# Mutating a minibinder against a putative restriction endonuclease domain

The target is a putative restriction endonuclease domain-containing protein from Bacilli.

Target sequence: MEKAQHGRMYSYKDIQQWEGNWELIDGVPYLLASPSYIHQYVVGELHLALAPYFKARGCHLILSPFDVQFDTDNNEEEAQTVVQPDLFVICNVNQLKKNRVQGAPDLVIEVLSASTGIKDRNQKYYLYETNGVKEYWMVDPSNRTIEVIGLEDGRFQKRAVFGPKDVLTSFLYPDLAISLNSILHMDDVE

Starting binder: MSDEHQEFFSANPDIYQLAAKNGLLKDADFYDMFLAELEAIRGLSPDERHRIGLAAVEAYIKRKNQ

Computed backbone of the complex, before any changes:
Amino acid sequence: MEKAQHGRMYSYKDIQQWEGNWELIDGVPYLLASPSYIHQYVVGELHLALAPYFKARGCHLILSPFDVQFDTDNNEEEAQTVVQPDLFVICNVNQLKKNRVQGAPDLVIEVLSASTGIKDRNQKYYLYETNGVKEYWMVDPSNRTIEVIGLEDGRFQKRAVFGPKDVLTSFLYPDLAISLNSILHMDDVE
Amino acid sequence: MSDEHQEFFSANPDIYQLAAKNGLLKDADFYDMFLAELEAIRGLSPDERHRIGLAAVEAYIKRKNQ
């Protein structure tokens, strides 16, 4: 992955002025691609399946675009690690600010695509692990899988993989159960 | 926009902003020309890629405005 020109580090204030949708990880900007139809379909189906569960528990299920700031020692303008997960959940309202969430969401869900290479699967995985995201879902529409990963003792150690005929279960939410048939549909439109 | 375009623009936000301000992000001929340029400068240093990429974008803008 190519580092920004001259080794320059950028802040949230910088990227807020730019055309396009941008993330920051440790001061390095990443341009977000426009999502595909399949990406948006899966996000929408996940939202429909999950919203009643989290609303009933008094939690906030949030869709991109909306910022999550992980480097909470920095004020808003100086923030250098700010990302936009496809879906995420917070249950602590103190984390919710007007324009962003401060600190790790309880659940993060990313819907993978070929055009998100700069979001490197390893980079996001370690970002969420090291910042204490309690559960992370990697949704792969191309392979029709959802990998559910749970945090234990500061490490992503719990793992389960689900396909279209499965009912997804969660480590963090033991009574959550969602059928994946409609979420992981067979059409290859990309 | 190809993966190579996206990678280059992520590393060169100023060039992306210049292209956006001049309507190039909706210009299919620009993307074709610029992909060829990016292929030609593979393996050059980040500073060299920035300099050449910027010059290519500026030259395209000048041509478009004629």
């Amino acid at each position: 992955m190519e580092k920004a020109q001259h080794g320059r580090m950028y802040s949230y204030k910088d990227i807020q002025q730019w055309e396009g949708n941008w993330e920051l990880i440790d001061g390095v900007p990443y341009l977000l691609a426009s999502p595909s139809y399949i990406h948006q379909y899966v996000v929408g189906e996940l939202h429909l399946a999950l919203a009643p569960y989290f609303k009933a528990r008094g939690c906030h299920l949030i869709l991109s675009p909306f910022d999550v700031q992980f480097d909470t020692d920095n004020n808003e303008e100086e923030a250098q690690t700010v990302v936009q997960p496809d879906l995420f959940v917070i249950c602590n309202v103190n984390q919710l600010k007007k324009n962003r969430v401060q600190g790790a969401p309880d659940l993060v869900i990313e819907v993978l695509s070929a055009s998100t290479g700069i979001k490197d699967r390893n980079q996001k995985y370690y970002l969420y692990e090291t910042n204490g995201v309690k559960e992370y879902w990697m949704v792969d529409p191309s392979n029709r899988t959802i990998e559910v990963i749970g945090l234990e003792d500061g490490r992503f150690q719990k793992r389960a993989v689900f396909g279209p005929k499965d009912v997804l279960t969660s480590f963090l939410y033991p009574d959550l159960a969602i059928s994946l048939n409609s979420i992981l549909h067979m059409d290859d439109v990309e | 926009m190809s993966d190579e375009h996206q990678e280059f623009f992520s590393a060169n936000p100023d060039i992306y902003q210049l292209a956006a301000k001049n309507g190039l992000l909706k210009d299919a001929d620009f993307y074709d020309m610029f992909l060829a340029e990016l292929e030609a400068i593979r393996g050059l240093s980040p500073d060299e890629r920035h300099r050449i990429g910027l010059a290519a974008v500026e030259a395209y803008i000048k041509r478009k405005n004629q």

All structures and binding effects here are computed rather than measured, so they may be mistaken.

## The start of helix 2

The first variant is P13K/D14A. The binder's Pro13 rests against the target's Trp18 and Trp22, while its neighbor Asp14 has no lasting contact. Computed binding drops steeply, and the binder can no longer be placed reliably on the target. Trading a compact ring for a long, charged lysine beside the tryptophans is a plausible cause, though the two mutations cannot be separated here. The starting design stays.

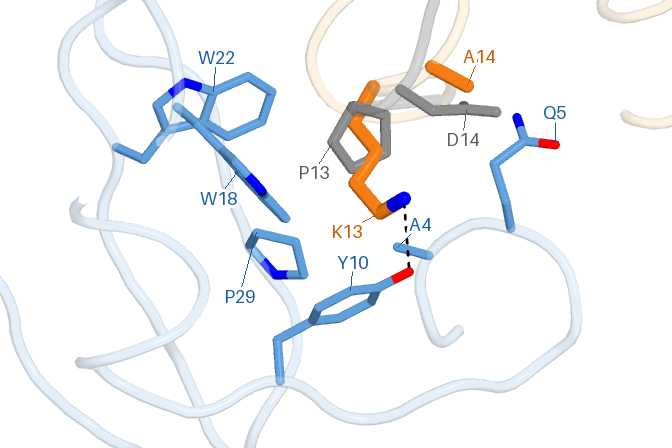
P13K/D14A near the target's Trp18, Trp22 and Pro29, with old side chains in gray, new ones in orange and target residues in blue. Throughout, dashed lines are the polar contacts of just the one model drawn; the discussion ignores those that don't recur across predictions.

## Helix 4 and the target's N-terminus

H50N replaces a histidine in the binder's helix 4 that makes no consistent contact with the target. The variant ranks about level with the start and is not kept. Asn50 does not engage the target either, and a contact gained elsewhere, between the binder's Tyr16 and the target's Glu19, brings no evident benefit.

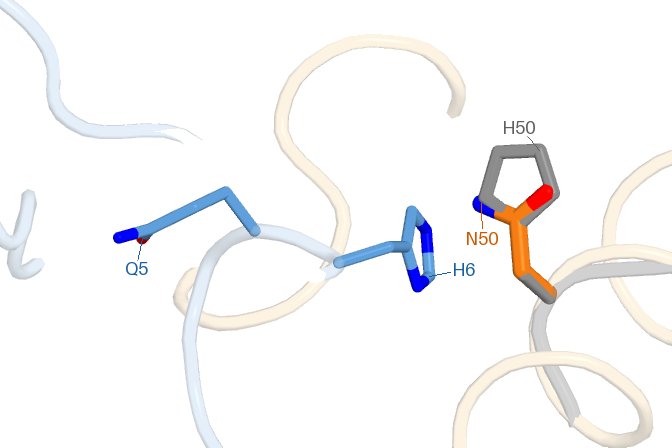
H50N, with the target's Gln5 and His6.

P46Y/R49N changes two more helix 4 residues, neither in steady touch with the target. Computed binding hardly moves, so both are left behind. Tyr46 does reach the target's His6, while Asn49 stays clear. An added contact does not necessarily make a better design.

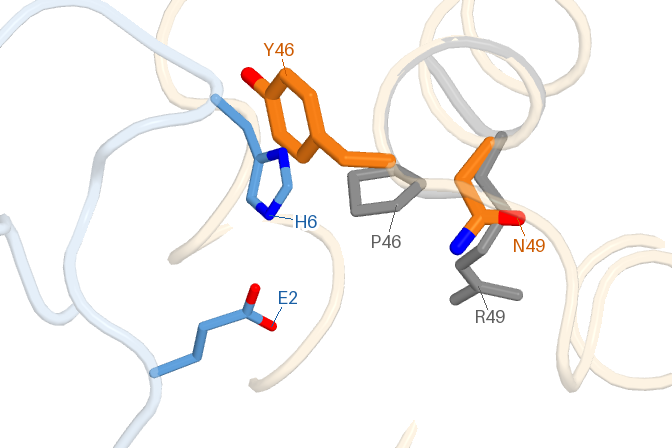
P46Y/R49N, with the target's Glu2 and His6.

## Along the target's Tyr30 and Leu31 strand

S10N/A20R alters two interface residues. The binder's Ser10, in helix 1, lies against the target's Tyr30 and hydrogen bonds to the backbone of Leu31, and the binder's Ala20, in helix 2, touches the target's Glu19. The pair is predicted to destabilize the complex severely and is dropped. No dependable binding arrangement emerges. Arginine beside a glutamate looks attractive on paper, but both mutations enlarge small residues that already meet the target, and either might crowd the fit.

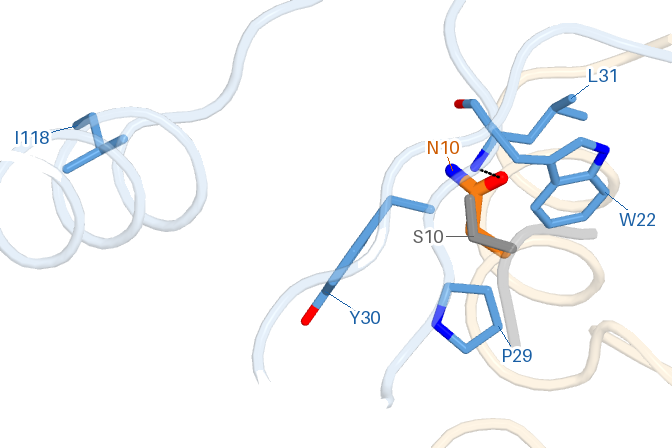
S10N beside the target's Trp22, Pro29, Tyr30 and Leu31.

## Helix 4 and the tryptophan patch

R49Q removes the charge from a binder arginine with no regular partner on the target. The ranking is essentially unchanged, and the starting design remains. Gln49 finds no partner either. Together with the earlier asparagine, this suggests that the charge here matters little.

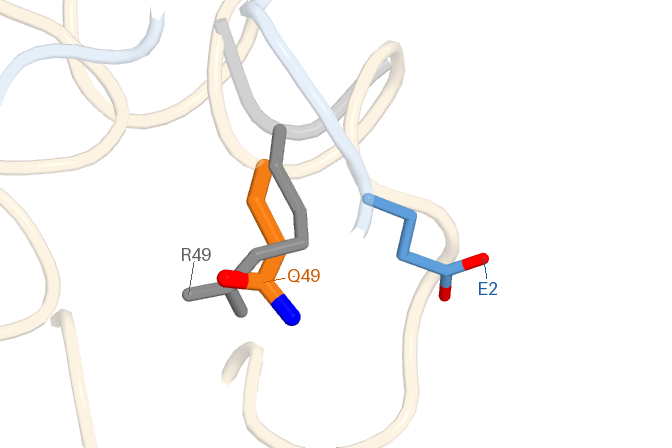
R49Q, with the target's Glu2.

P13F tests the binder's Pro13 alone, swapping the ring that meets the target's Trp18 and Trp22 for an aromatic one. This variant ranks far worse and is discarded. The prediction cannot settle on a position for the binder. Aromatic rings often pair well, but phenylalanine may be too large for this spot, and it lacks the backbone restraint that proline supplies at the start of a helix.

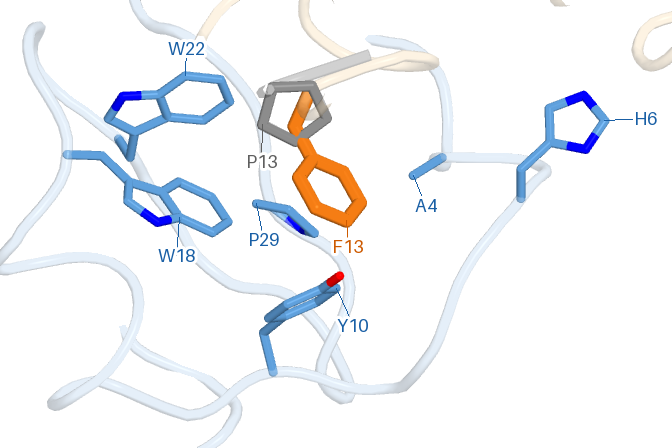
P13F among the target's Tyr10, Trp18, Trp22 and Pro29.

R51K exchanges one positive residue for another at a helix 4 position that does not engage the target. Computed binding holds steady, and the mutation is not adopted. Lys51 also stays away from the target, as one might expect for so conservative a swap.

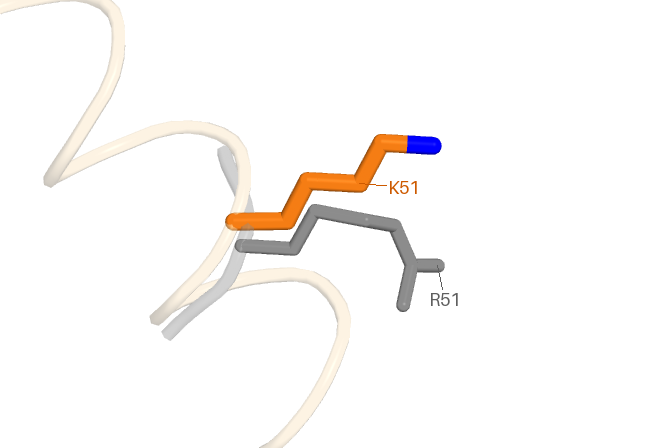
R51K, with no target residue close enough to draw.

H50R puts a longer side chain in place of the binder's His50, which has no stable contact. The predicted effect on the complex is negligible, so the start is still the best design so far. Arg50 only grazes the target's Gln5, and the binder's Gln6 loses touch with the target's Ala33. Neither a shorter nor a longer polar residue has made a difference at position 50.

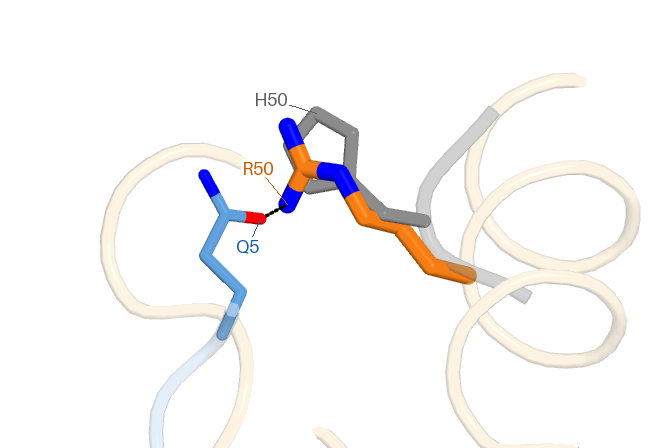
H50R, with the target's Gln5.

## Helix 3

F34L shrinks a hydrophobic residue in the binder's helix 3 that has no sustained contact with the target. Computed binding goes up, and this becomes the best design so far. Leu34 does not touch the target either, but the binder's Phe9 now leans on the target's Leu31. The effect is probably indirect: a smaller side chain may let the binder's helices settle so that helix 1 meets the target better.

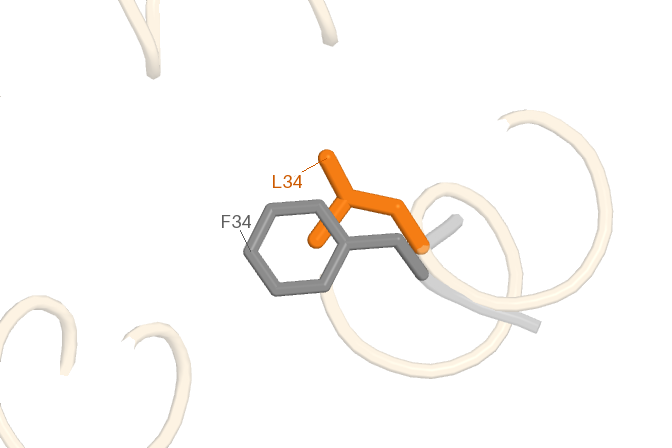
F34L, with no target residue within drawing range.

## Around the target's Trp22 and Leu31

Building on F34L, the next variant is N12H/Y16W. The binder's loop residue Asn12 brushes the target's His6, and its Tyr16 lies against the target's Gly20, Trp22 and Leu31. The variant ranks worse and is set aside. His12 has no steady contact, while Trp16 keeps Trp22 and Leu31, loses Gly20 and hydrogen bonds to the backbone of the target's Glu19. The bulkier ring may fit less well despite that bond, or the loop may prefer asparagine.

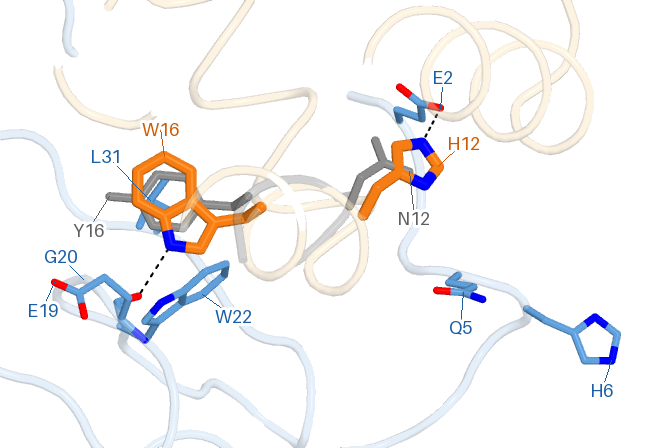
N12H/Y16W, with the target's His6, Glu19, Gly20, Trp22 and Leu31.

P13T tries a small, branched residue in place of the binder's Pro13, which now contacts the target's Tyr10 as well as Trp18 and Trp22. The complex is predicted to be much less stable, and proline stays. Thr13 still meets both tryptophans and picks up Pro29, but it loses Tyr10, and the binder's Ser10 comes away from the target's Tyr30. Size alone cannot explain why lysine, phenylalanine and threonine all accompany large losses. Proline's particular shape and rigid backbone are the likelier requirement.

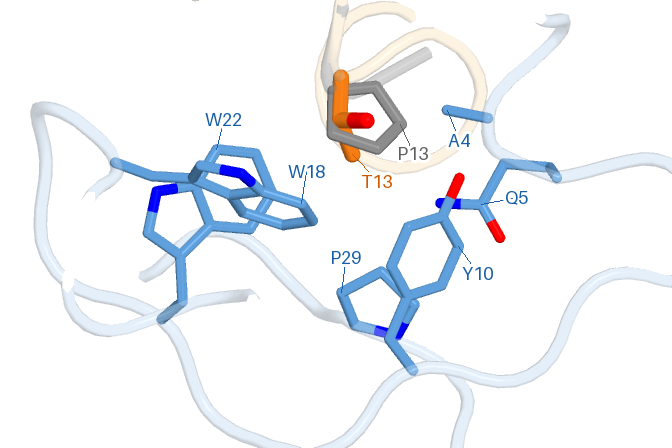
P13T among the target's Tyr10, Trp18, Trp22 and Pro29.

F9M/A20N changes the binder's Phe9, which touches the target's Leu31, and its Ala20, which touches the target's Glu19. Computed binding falls sharply, and neither mutation is carried forward. The variant has no trustworthy docked structure to inspect. Flexible methionine may cover Leu31 less well than a ring, or asparagine may not fit where alanine did. Both variants that enlarge Ala20 fare badly, but each carries a second mutation.

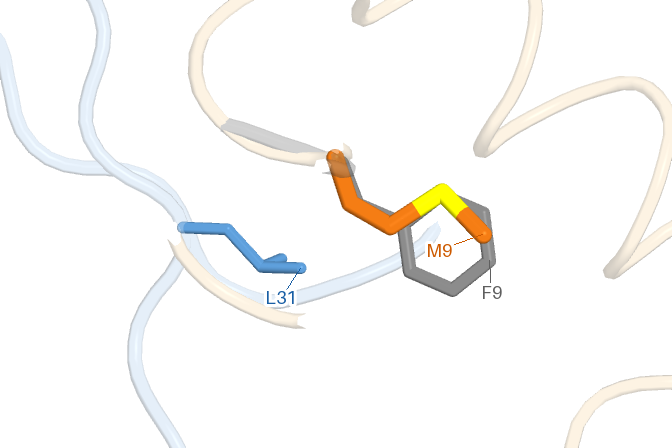
F9M next to the target's Leu31.

## Helices 1 and 4, facing the target's Ala33 and His6

Q6F/D47Y replaces two polar residues with aromatics. The binder's Gln6 hydrogen bonds to the backbone of the target's Leu31 and touches Ala33, and the binder's Asp47 hydrogen bonds to the target's His6. The pair is predicted to destabilize the complex and is not kept. Phe6 sits against Leu31 and Ala33, Tyr47 barely reaches His6, and both hydrogen bonds are gone. The binder's Met1 also leaves the target's Leu31, and its Ser10 leaves Tyr30. The large ring may push helix 1 out of place, or the loss of Asp47's bond may be responsible.

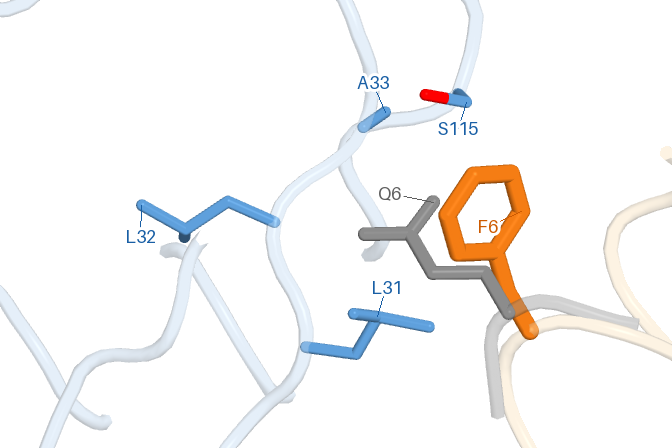
Q6F, with the target's Leu31, Leu32, Ala33 and Ser115.

Q6L/P46F replaces the same binder glutamine, with its bond to the target's Leu31 and contact with Ala33, along with Pro46, which only skims the target's His6. This variant ranks better, and both mutations join F34L in the best design so far. Leu6 gives up the hydrogen bond for nonpolar contact with Leu31 and Ala33, and Phe46 settles against His6. Leucine plausibly suits that greasy patch without the bulk of phenylalanine, and the bond is evidently dispensable. How the gain divides between the two mutations is unknown.

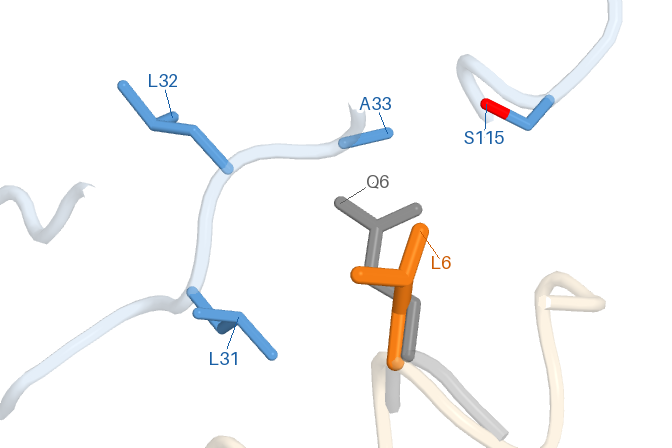
Q6L, with the target's Leu31, Leu32, Ala33 and Ser115.

## The body of helices 3 and 4

E39K reverses the charge of a helix 3 residue that has no persistent contact with the target. Computed binding stays about where it was, and Glu39 is retained. Lys39 is likewise out of contact, probably too distant for its charge to matter.

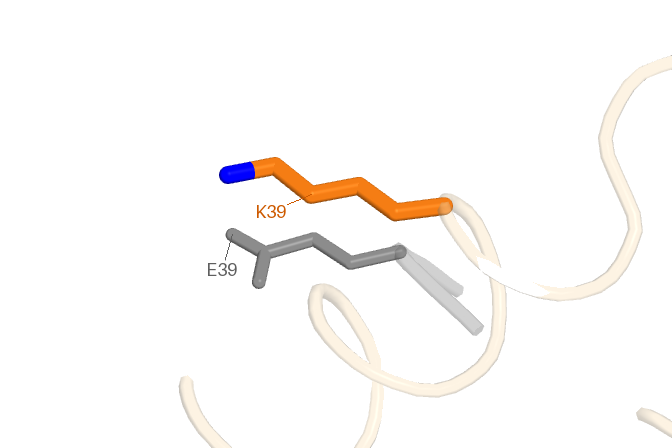
E39K, with no target residue near enough to show.

G53A adds a methyl group to a helix 4 glycine that also lacks steady contact with the target. The mutation is predicted to stabilize the complex and is carried forward. Ala53 itself remains off the interface, but the binder shifts on the target. Its Pro13 gains the target's Met1, its Asp14 gains the target's Met1 and Lys3, and its Asp3 lets go of the target's Ser115. Alanine favors helices more than glycine does, so a firmer helix 4 may help position the binder against the target's N-terminal loop.

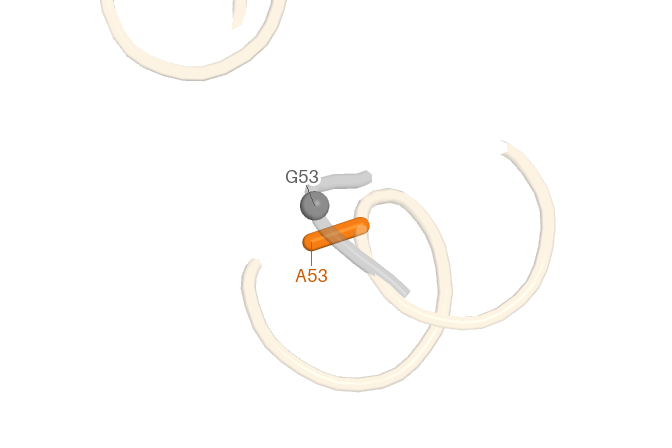
G53A, with no target residue close enough to appear.

## Side chains on the target's Leu31

Y16D puts a short acid in place of the binder's Tyr16, which spans the target's Trp22 and Leu31. The variant ranks far below the best design so far and is rejected. Its position on the target is too uncertain to read contacts from. Aspartate probably strips the cover from this nonpolar surface and brings in a charge that is costly to bury.

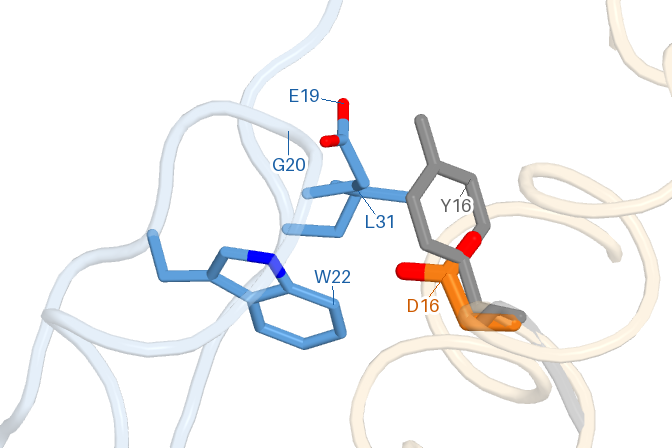
Y16D laid onto the earlier design's pose, with the target's Glu19, Gly20, Trp22 and Leu31.

L6A trims the binder's Leu6, which contacts the target's Leu31 and Ala33. Computed binding goes down, so leucine stays. Ala6 makes only glancing contact with Leu31 and no longer reaches Ala33, and the return of the binder's Asp3 to the target's Ser115 does not compensate. This single mutation suggests that leucine's nonpolar bulk contributes, although it does not show how much leucine improves on the original glutamine.

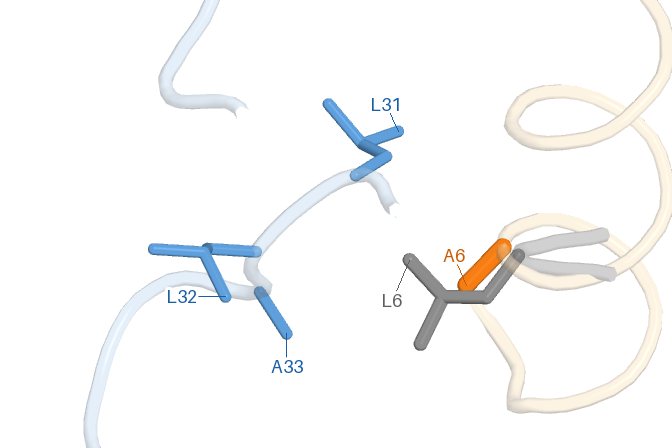
L6A, with the target's Leu31, Leu32 and Ala33.

## What this target wants from a binder

The best design overall carries Q6L/F34L/P46F/G53A. It ranks far better than the start, and its interface is predicted with confidence.

Final binder: MSDEHLEFFSANPDIYQLAAKNGLLKDADFYDMLLAELEAIRGLSFDERHRIALAAVEAYIKRKNQ

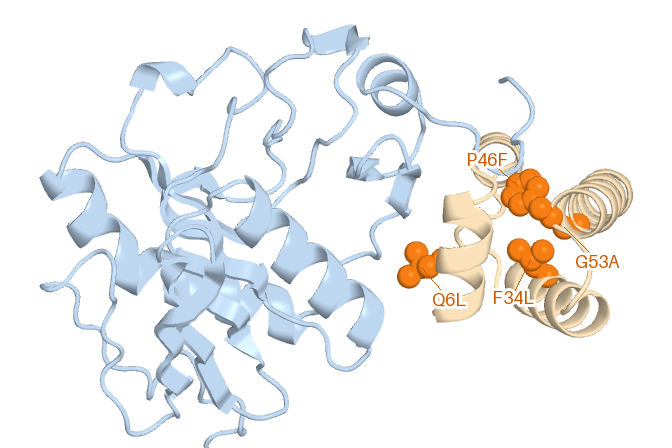
The whole final complex, with the target in pale blue, the binder in pale orange and side chains that differ from the start as orange spheres.

The predictions favor nonpolar cover for the target's Trp18, Trp22 and Leu31. On the binder, that means proline at position 13 against the tryptophans, tyrosine at 16 across Trp22 and Leu31, and a medium-sized hydrophobic residue such as leucine at 6 against Leu31 and Ala33. The binder's Met1 and Phe9 also rest on Leu31.

Hydrogen bonds to the target's backbone accompany this core, from the binder's Ser10 to Leu31, Asp14 to Ala4 and Gln17 to Glu19. The binder's Phe46 and His50 lie along the target's N-terminal loop, though the individual value of these bonds and contacts is not established. Away from the interface, the predictions favor Leu34 and Ala53, probably for how they shape the binder, and are indifferent to the swaps tried at 39, 49, 50 and 51.

The clearest things to avoid are replacing Pro13, putting an acid at 16 and shrinking Leu6 to alanine. Larger residues at 10 and 20, methionine at 9, tryptophan at 16, and aromatics at 6 and 47 also look unfavorable in the predictions, but that evidence comes only from paired mutations.